# Designing a minibinder against SarZ

The target is the bacterial HTH-type transcriptional regulator SarZ.

Target sequence: MPEKPMLQTIAYLMVQVCRAHRNQASVVLAELGLHTGQEILLMHLWENDGLIQSELALLMEVEPPTLTKMLHRMEKVRLLERRRDEQDARSYRIYLTDKGRALFEPVTHVWNVQENRILTDLTLEEQLLFRRLLLQVRSNLT

Starting binder, 92 residues: GIEELKKKIFNHISRADDKVDEAEKFAKSLSGDDKEEVEALIKELDELDDKYLEVYGVVAIYGGMTEDETNKTLSELDDEYDKLDKKLKELQ

A model of the two together, with the target as the first chain:
Amino acid sequence: MPEKPMLQTIAYLMVQVCRAHRNQASVVLAELGLHTGQEILLMHLWENDGLIQSELALLMEVEPPTLTKMLHRMEKVRLLERRRDEQDARSYRIYLTDKGRALFEPVTHVWNVQENRILTDLTLEEQLLFRRLLLQVRSNLT
Amino acid sequence: GIEELKKKIFNHISRADDKVDEAEKFAKSLSGDDKEEVEALIKELDELDDKYLEVYGVVAIYGGMTEDETNKTLSELDDEYDKLDKKLKELQ
């Protein structure tokens, strides 16, 4: 098949969609006092408080030294705390503070508002197909 | 690629953290207006560190930022770092 002009490719459209999503997410997260990425870290802890730091790095697909710096910044603003693991003194477990737990509802709300915005004017069938197609594209690229 | 960008951003974060540590140690030897001036620089370096971490979150988690856009943003933050580093050196 002949090559598509770059501006007509699905790849370029994905760049535009990601940029729009990122810009919106950054604004709303800043209103909650969160930097981009911190909400994803919190999502893992809301689901499973007390995760080992190395396990959290794997879940987030973030290099361990970078996660250490992210955790340090979040500790400074009292969203979480690190405690030495009782069974392995070389490991740390990450626990939410009351402040970190309190962000669950507003972050969840914002995430669902964004989800509904993304799905605006899509039928249920289109939404299901869209999800399936996105999963396939992700698999193709990873 | 993206892994190279992640490592580059991490190195900038590490450099900023090291500079904060340097400035904090220097501030302990000071009093009065000199100490207040260095503490203001520490605050600015901490804010810069947050800006680098924001770039990391964008690149690593959300996407939508090209390598060229990332490098341009890092260059702008590096200009800010250089100004703060110079100010600290002048006080030492």

Nothing here is measured in a laboratory: every structure and every effect on binding is a model's prediction.

## 1. M65→I

The binder's M65 sits in a loop and only grazes the target's R22. When you put M65→I into the binder, predicted affinity holds. Isoleucine makes the same marginal contact, so the shape of this side chain probably matters little. The parent sequence, meaning the best design so far, keeps methionine.

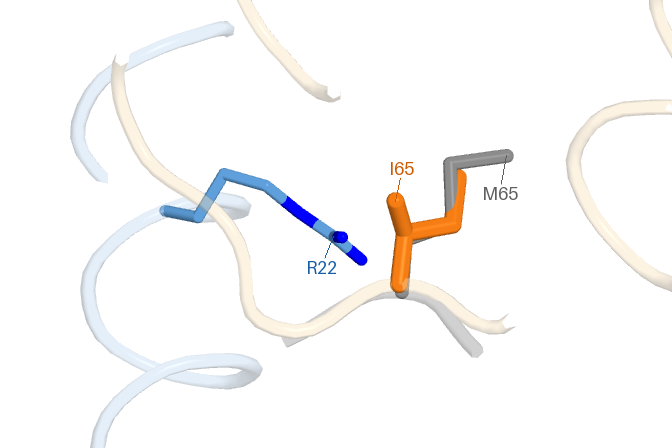
M65→I beside the target's R22, with the old side chain in gray, the new one in orange and target residues in blue. Here and below, any dashes link polar atoms that lie close in one sampled model; some don't hold up in repeat predictions, and the text doesn't count them.

## 2. V58→I

V58, on the binder's helix 2, rests against the target's R22 and T36. In silico, the V58→I candidate's affinity is on par with the parent's. The extra carbon finds no new partner. Elsewhere, binder D49 leans onto target R73, while binder Y56 loses its hydrogen bond to target E63. Valine stays.

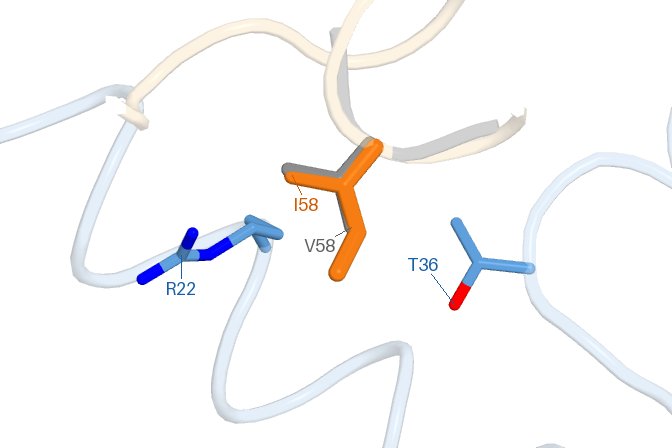
V58→I with the target's R22 and T36.

## 3. E3→D, D46→Q, E54→I and Y56→E

On helix 1, the binder's E3 lies near the target's E63, another acid. On helix 2, D46 forms salt bridges with target R73 and K76, E54 hydrogen-bonds to target T36, and Y56 covers target V62 and T66 while bonding to E63.

Engineered into the parent sequence, these edits greatly loosen predicted binding, and they are discarded. The candidate has no reliable placement on the target. Plausibly, glutamine forfeits the salt bridges, isoleucine cannot bond to T36, and E56 brings another negative charge toward E63, but their effects cannot be separated.

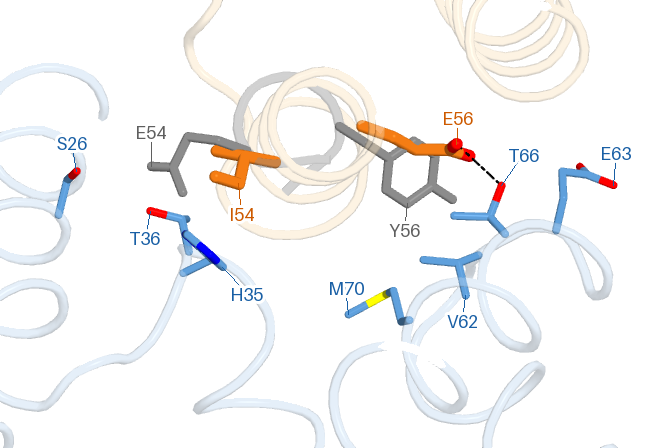
Y56→E and E54→I among target residues including H35, T36, V62, E63 and T66.

## 4. S29→T

The binder's S29, on helix 1, has no lasting contact with the target. With S29→T in place, predicted affinity is essentially unchanged. Threonine also stays clear of the target. The bond from binder Y56 to target E63 disappears again, suggesting that it is dispensable. Serine stays.

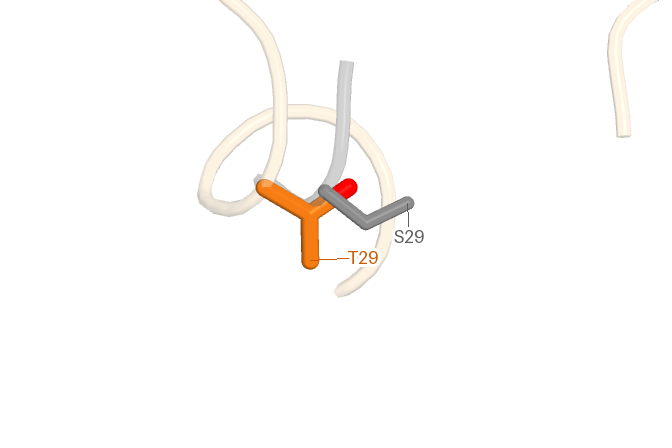
S29→T, with no target residue near enough to draw.

## 5. E54→Q, V58→F, G64→F and E67→Y

The binder's E54 bonds to target T36, and V58 touches target R22 and T36. The backbone of loop residue G64 bonds to target R19, while E67, on helix 3, has no regular partner.

In silico, affinity declines relative to the parent, which is retained. The binding arrangement becomes uncertain. Glycine permits backbone angles that other residues resist, so phenylalanine might distort the loop, though crowding at binder position 58 or the lost charge at 54 could also contribute.

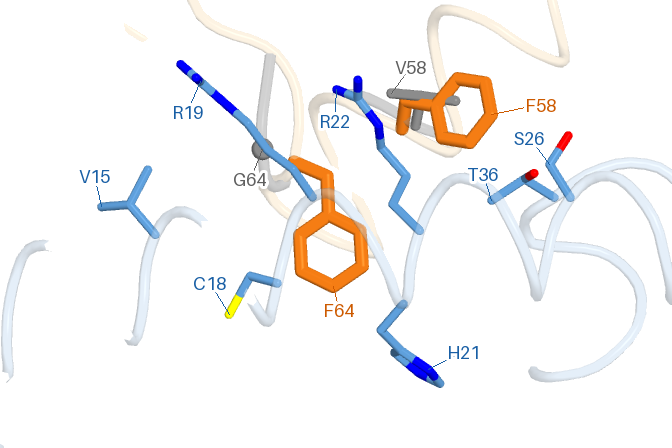
G64→F and V58→F near target residues including C18, R19, R22 and T36.

## 6. E3→L, I13→R and G64→L

The binder's E3 neighbors target E63, I13 on helix 1 lies against target K69, and G64 bonds to target R19. These edits sharply weaken predicted binding and are dropped. No dependable complex emerges. Arginine beside K69 may be repelled and the loop may miss its glycine, outweighing any relief from removing the acid near E63.

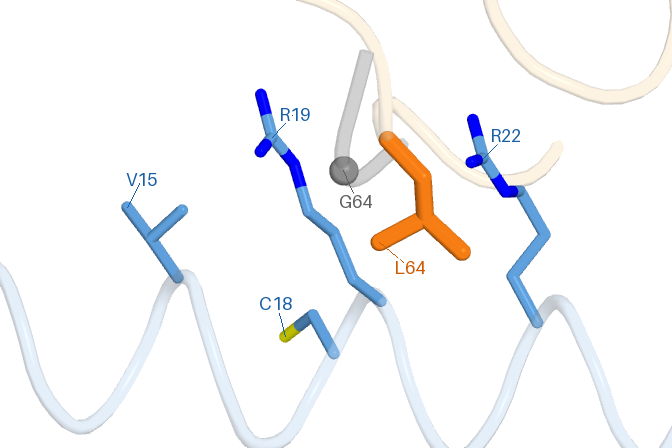
G64→L with the target's V15, C18, R19 and R22.

## 7. Y56→Q, Y62→F, M65→L and E69→K

The binder's Y56 covers target V62 and T66, and M65 brushes target R22. Binder Y62, on helix 2, nestles among target H21, R22, A25, T36 and E39, hydrogen-bonding to the last. Binder E69, on helix 3, forms a salt bridge with target R19.

When you make these edits, predicted affinity falls, so the parent stands. The model cannot position this candidate with confidence. Phenylalanine lacks the hydroxyl that bonds to E39, glutamine offers less surface than tyrosine, and lysine could repel R19. Any of these might be responsible.

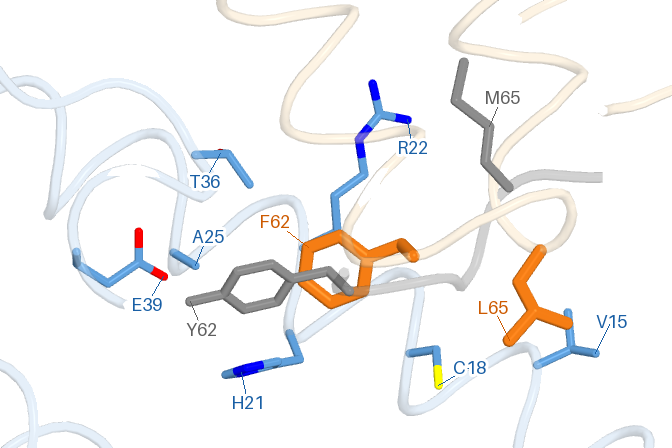
Y62→F and M65→L near target residues including H21, R22, T36 and E39.

## 8. I13→V, Y56→H and M65→R

The binder's I13 contacts target K69, Y56 meets target V62, E63 and T66, and M65 skims target R22. In silico, affinity drops far below the parent's, and the edits are abandoned. With no trustworthy complex to inspect, we can only suspect that the smaller residues leave gaps, or that the new arginine repels R22.

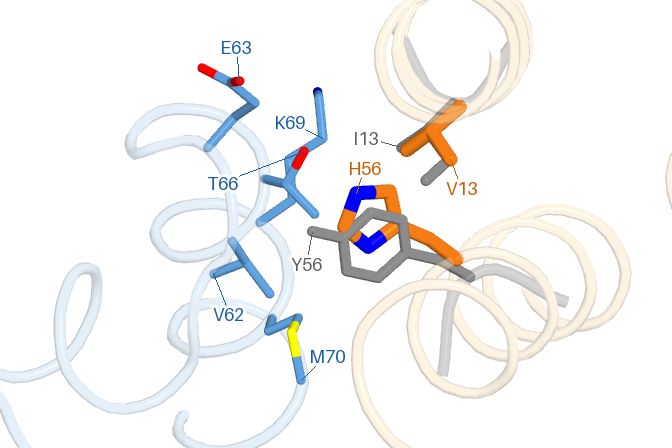
Y56→H and I13→V with the target's V62, E63, T66, K69 and M70.

## 9. F10→Y, D17→S, D46→E and K72→A

On helix 1, the binder's F10 lies across target P65, T66 and K69, and D17 pairs with K69's charge. Binder D46 bridges to target R73 and K76. Binder K72, on helix 3, makes no consistent contact.

Engineered into the parent, these edits tighten predicted binding, and the candidate becomes the new parent sequence. Y10 keeps the ring's contacts, while S17 touches K69 without a salt bridge. E46 keeps both bridges and also lies against R73. Binder E24 gains a bridge to K76 and binder L53 reaches K69, although D49 loses its bridge to R73 and E54 its bond to the backbone of target T36. Glutamate's longer reach may suit this basic patch, but no edit can be credited alone.

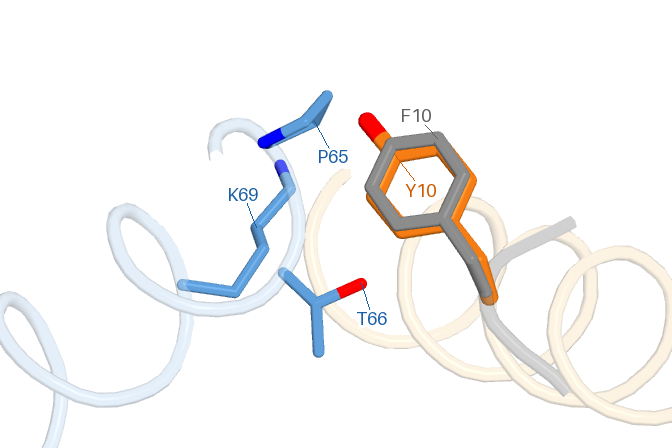
F10→Y against the target's P65, T66 and K69.

## 10. Y62→L

The binder's Y62 occupies the site lined by target H21, R22, A25, T36 and E39. When you put Y62→L into the binder, predicted affinity falls steeply, so tyrosine stays. This edit alone leaves the placement unresolved. Leucine has neither the broad ring nor the hydroxyl for E39, and the site probably needs one or both.

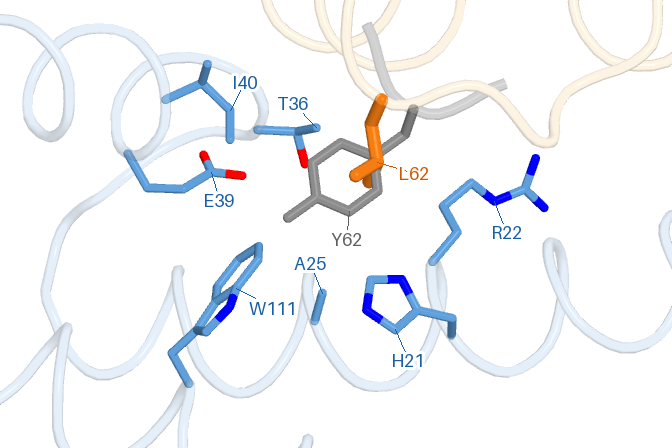
Y62→L amid target residues including H21, R22, A25, T36 and E39.

## 11. S17→A, E54→L and Y56→F

The binder's S17 touches target K69, and E54 hydrogen-bonds to target H35 and T36. Binder Y56 covers target V62 and T66 and bonds to E63's backbone.

In silico, affinity is far lower than the parent's, and the candidate is set aside. It has no convincing fit. Each edit strips away a polar group, and losing E54's bonds is a plausible, though untested, cause.

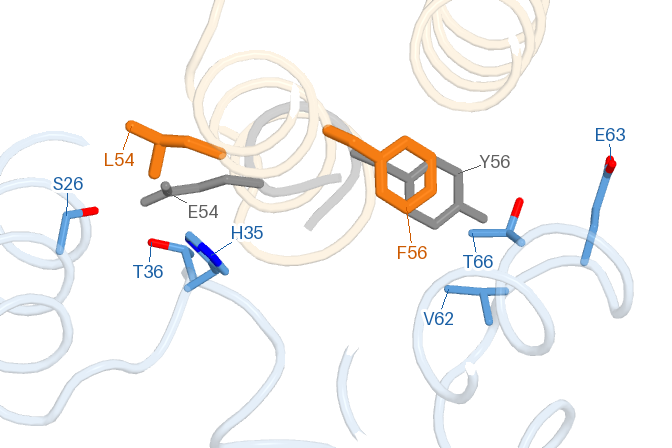
E54→L and Y56→F near target residues including H35, T36, V62 and E63.

## 12. I13→A, Y56→L and Y62→L

The binder's I13 meets target K69, Y56 lies over target V62 and T66, and Y62 bonds to target E39. Together, the edits loosen predicted binding severely and are rejected. The docking is again uncertain. Y62→L is very damaging by itself, so we learn little about the other two.

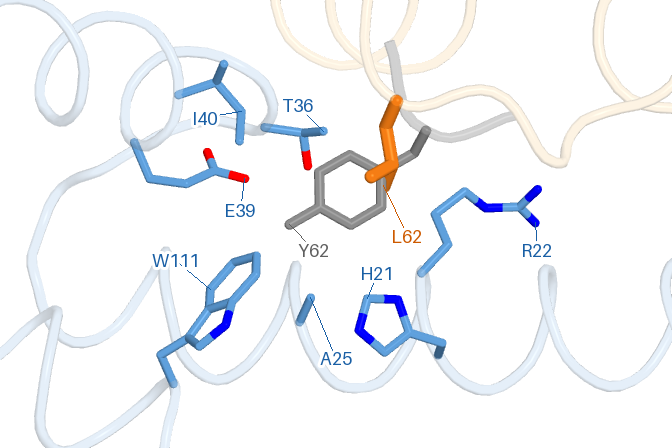
Y62→L near target residues including R22, T36, E39 and I40.

## 13. V20→E

The binder's V20, on helix 1, just reaches the target's K76. When you introduce V20→E, predicted affinity falls, and valine is kept.

Glutamate does form a salt bridge with K76, and hydrogen bonds appear from binder S17 to target K69 and from binder E54 to target T36's backbone. However, binder E46 loses its bridge to target R73, and binder L53 leaves K69. Binder E24 and E46 already serve K76, so another acid may simply compete with them.

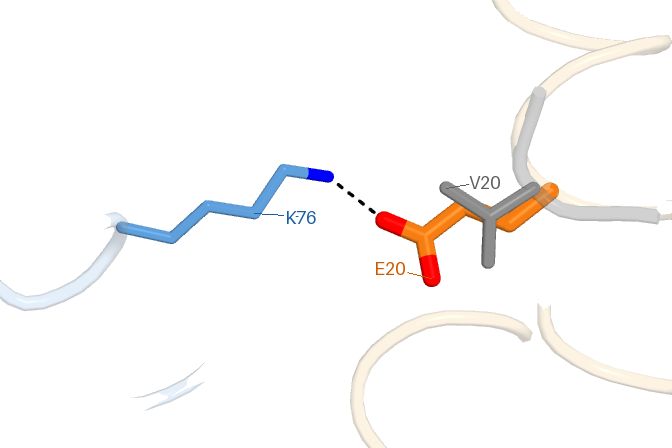
V20→E beside the target's K76.

## 14. G57→F

The binder's G57, on helix 2, has no side chain and only slight contact with target T36. In silico, the G57→F candidate's affinity improves over the parent's, and it becomes the parent sequence.

The ring settles against target G37, M60, V62 and M70. Binder Y62 also reaches target I40, and binder E54 regains its bond to T36's backbone. Phenylalanine likely fills a hydrophobic hollow that glycine leaves empty, and replacing glycine may also steady the helix.

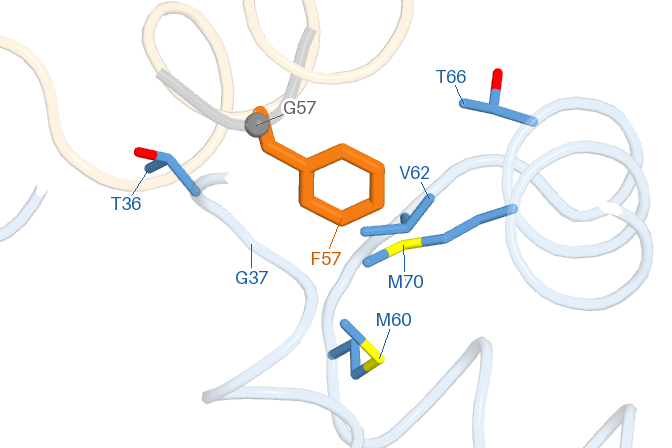
G57→F among target residues including G37, M60, V62 and M70.

## 15. T73→K

The binder's T73, on helix 3, has no persistent target partner. Engineered into the parent, T73→K preserves predicted binding and is not adopted. Lysine finds no partner either, which probably explains the tie. Contacts added elsewhere, binder Y56 with target E63's backbone and binder I61 with target V62, bring no clear benefit.

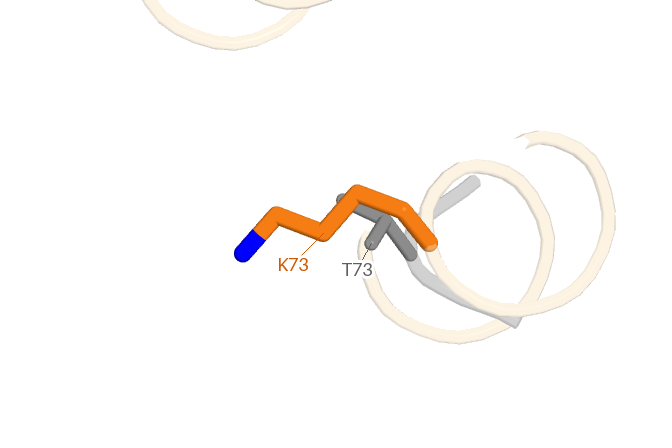
T73→K, with no target residue close enough to show.

## 16. Y10→K, G64→F and T66→D

The binder's Y10 spans target P65, T66 and K69. In the loop, binder G64 bonds to target R19, which the binder's own T66 lightly brushes. When you make these edits, predicted affinity plunges, and the parent remains. No credible binding mode is found. Lysine trades a flat ring for a charge like K69's, and losing glycine may again strain the loop.

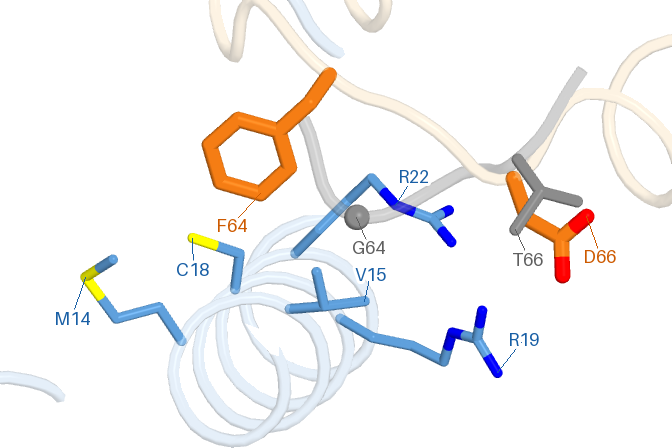
G64→F and T66→D, laid onto the earlier design's pose, near target residues including C18, R19 and R22.

## 17. S14→D, E54→H, V58→E and Y62→S

The binder's S14, on helix 1, grazes target K69. Binder E54 bonds to target T36, V58 touches target R22 and T36, and Y62 bonds to target E39.

In silico, affinity declines drastically, so none of the edits is kept. The complex is too uncertain to read. Serine would leave Y62's site mostly vacant, which might suffice, though the other edits could add to the loss.

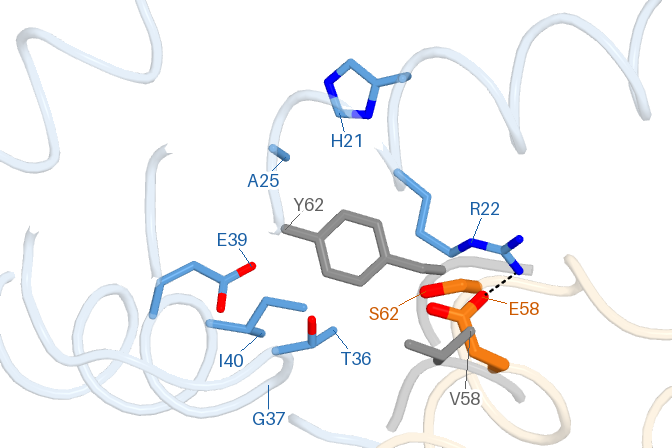
Y62→S and V58→E near target residues including R22, T36, E39 and I40.

## 18. S17→D, D49→L and V58→I

The binder's S17 touches target K69. On helix 2, D49 lies against target R73 without a salt bridge, and V58 meets target R22 and T36. Engineered into the parent, these edits tighten predicted binding, giving a new parent sequence.

D17 restores the original bridge to K69, while L49 and I58 keep their predecessors' partners. Binder Y56 bonds to target E63's backbone, and binder I61 meets target V62. Leucine may suit the hydrocarbon stem of R73. V58→I is neutral in candidate 2, which hints that the other edits matter more, though the parent differs.

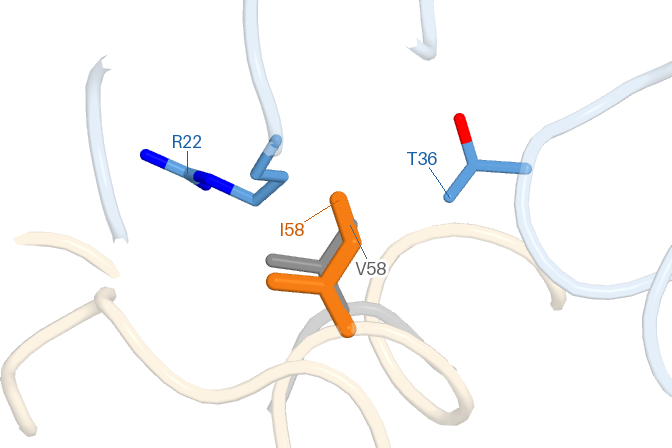
V58→I against the target's R22 and T36.

## 19. E54→R

The binder's E54 lies against target H35 and T36, bonding to both the side chain and backbone of T36. When you put E54→R into the binder, predicted affinity falls sharply, so glutamate stays.

Arginine only skims target S26 and T36, and binder G64 loses the backbone bond it makes in the parent, now to target R22. A backbone NH needs a hydrogen-bond acceptor, which glutamate supplies and arginine's side chain cannot, a likely reason for the loss.

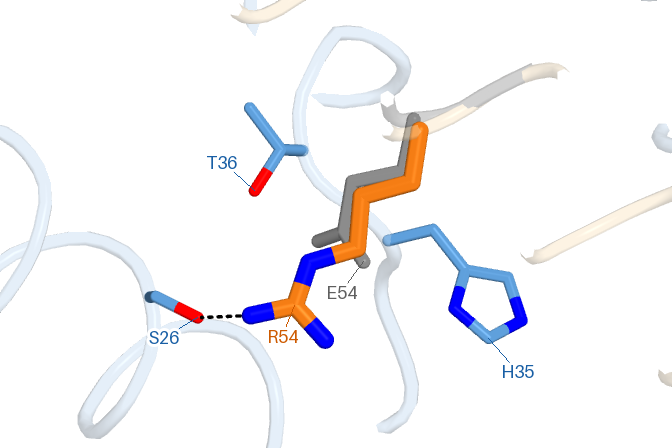
E54→R with the target's S26, H35 and T36.

## The final design

Candidate 18 is the best overall, with a confidently modelled interface and much stronger predicted binding than the starting design. It carries F10→Y, D46→E, D49→L, G57→F, V58→I and K72→A, with position 17 back at aspartate.

Final sequence: GIEELKKKIYNHISRADDKVDEAEKFAKSLSGDDKEEVEALIKELEELLDKYLEVYFIVAIYGGMTEDETNATLSELDDEYDKLDKKLKELQ

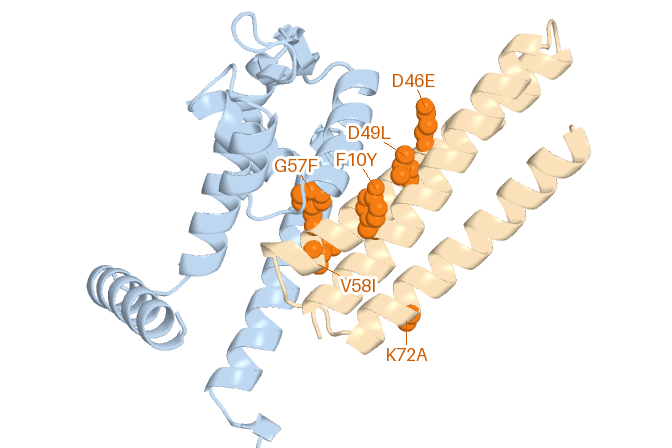
The final complex, with the target in pale blue, the binder in pale orange and side chains that differ from the start as orange spheres.

## What SarZ wants from a binder

The predictions favor an interface centered on the binder's helix 2, and single edits give the clearest evidence. Position 57 benefits from a large hydrophobic ring against target M60, V62 and M70. Position 62 favors tyrosine, reaching target E39, and position 54 favors glutamate, bonding to target T36.

Around these, the best design sets acids against the target's basic residues: D17 with K69, E24 and E46 with K76, E46 and D50 with R73, and E69 with R19. Binder Y10, I13, L49, L53, Y56, I58 and I61 supply nonpolar contact. Keeping Y56 and G64 looks prudent, although their replacements fare poorly only in combination with other edits.

The predictions argue against shrinking binder Y62, reversing the charge of E54, or crowding another acid toward target K76 from position 20. Edits at the margins, such as binder positions 29, 65 and 73, offer no predicted gain here.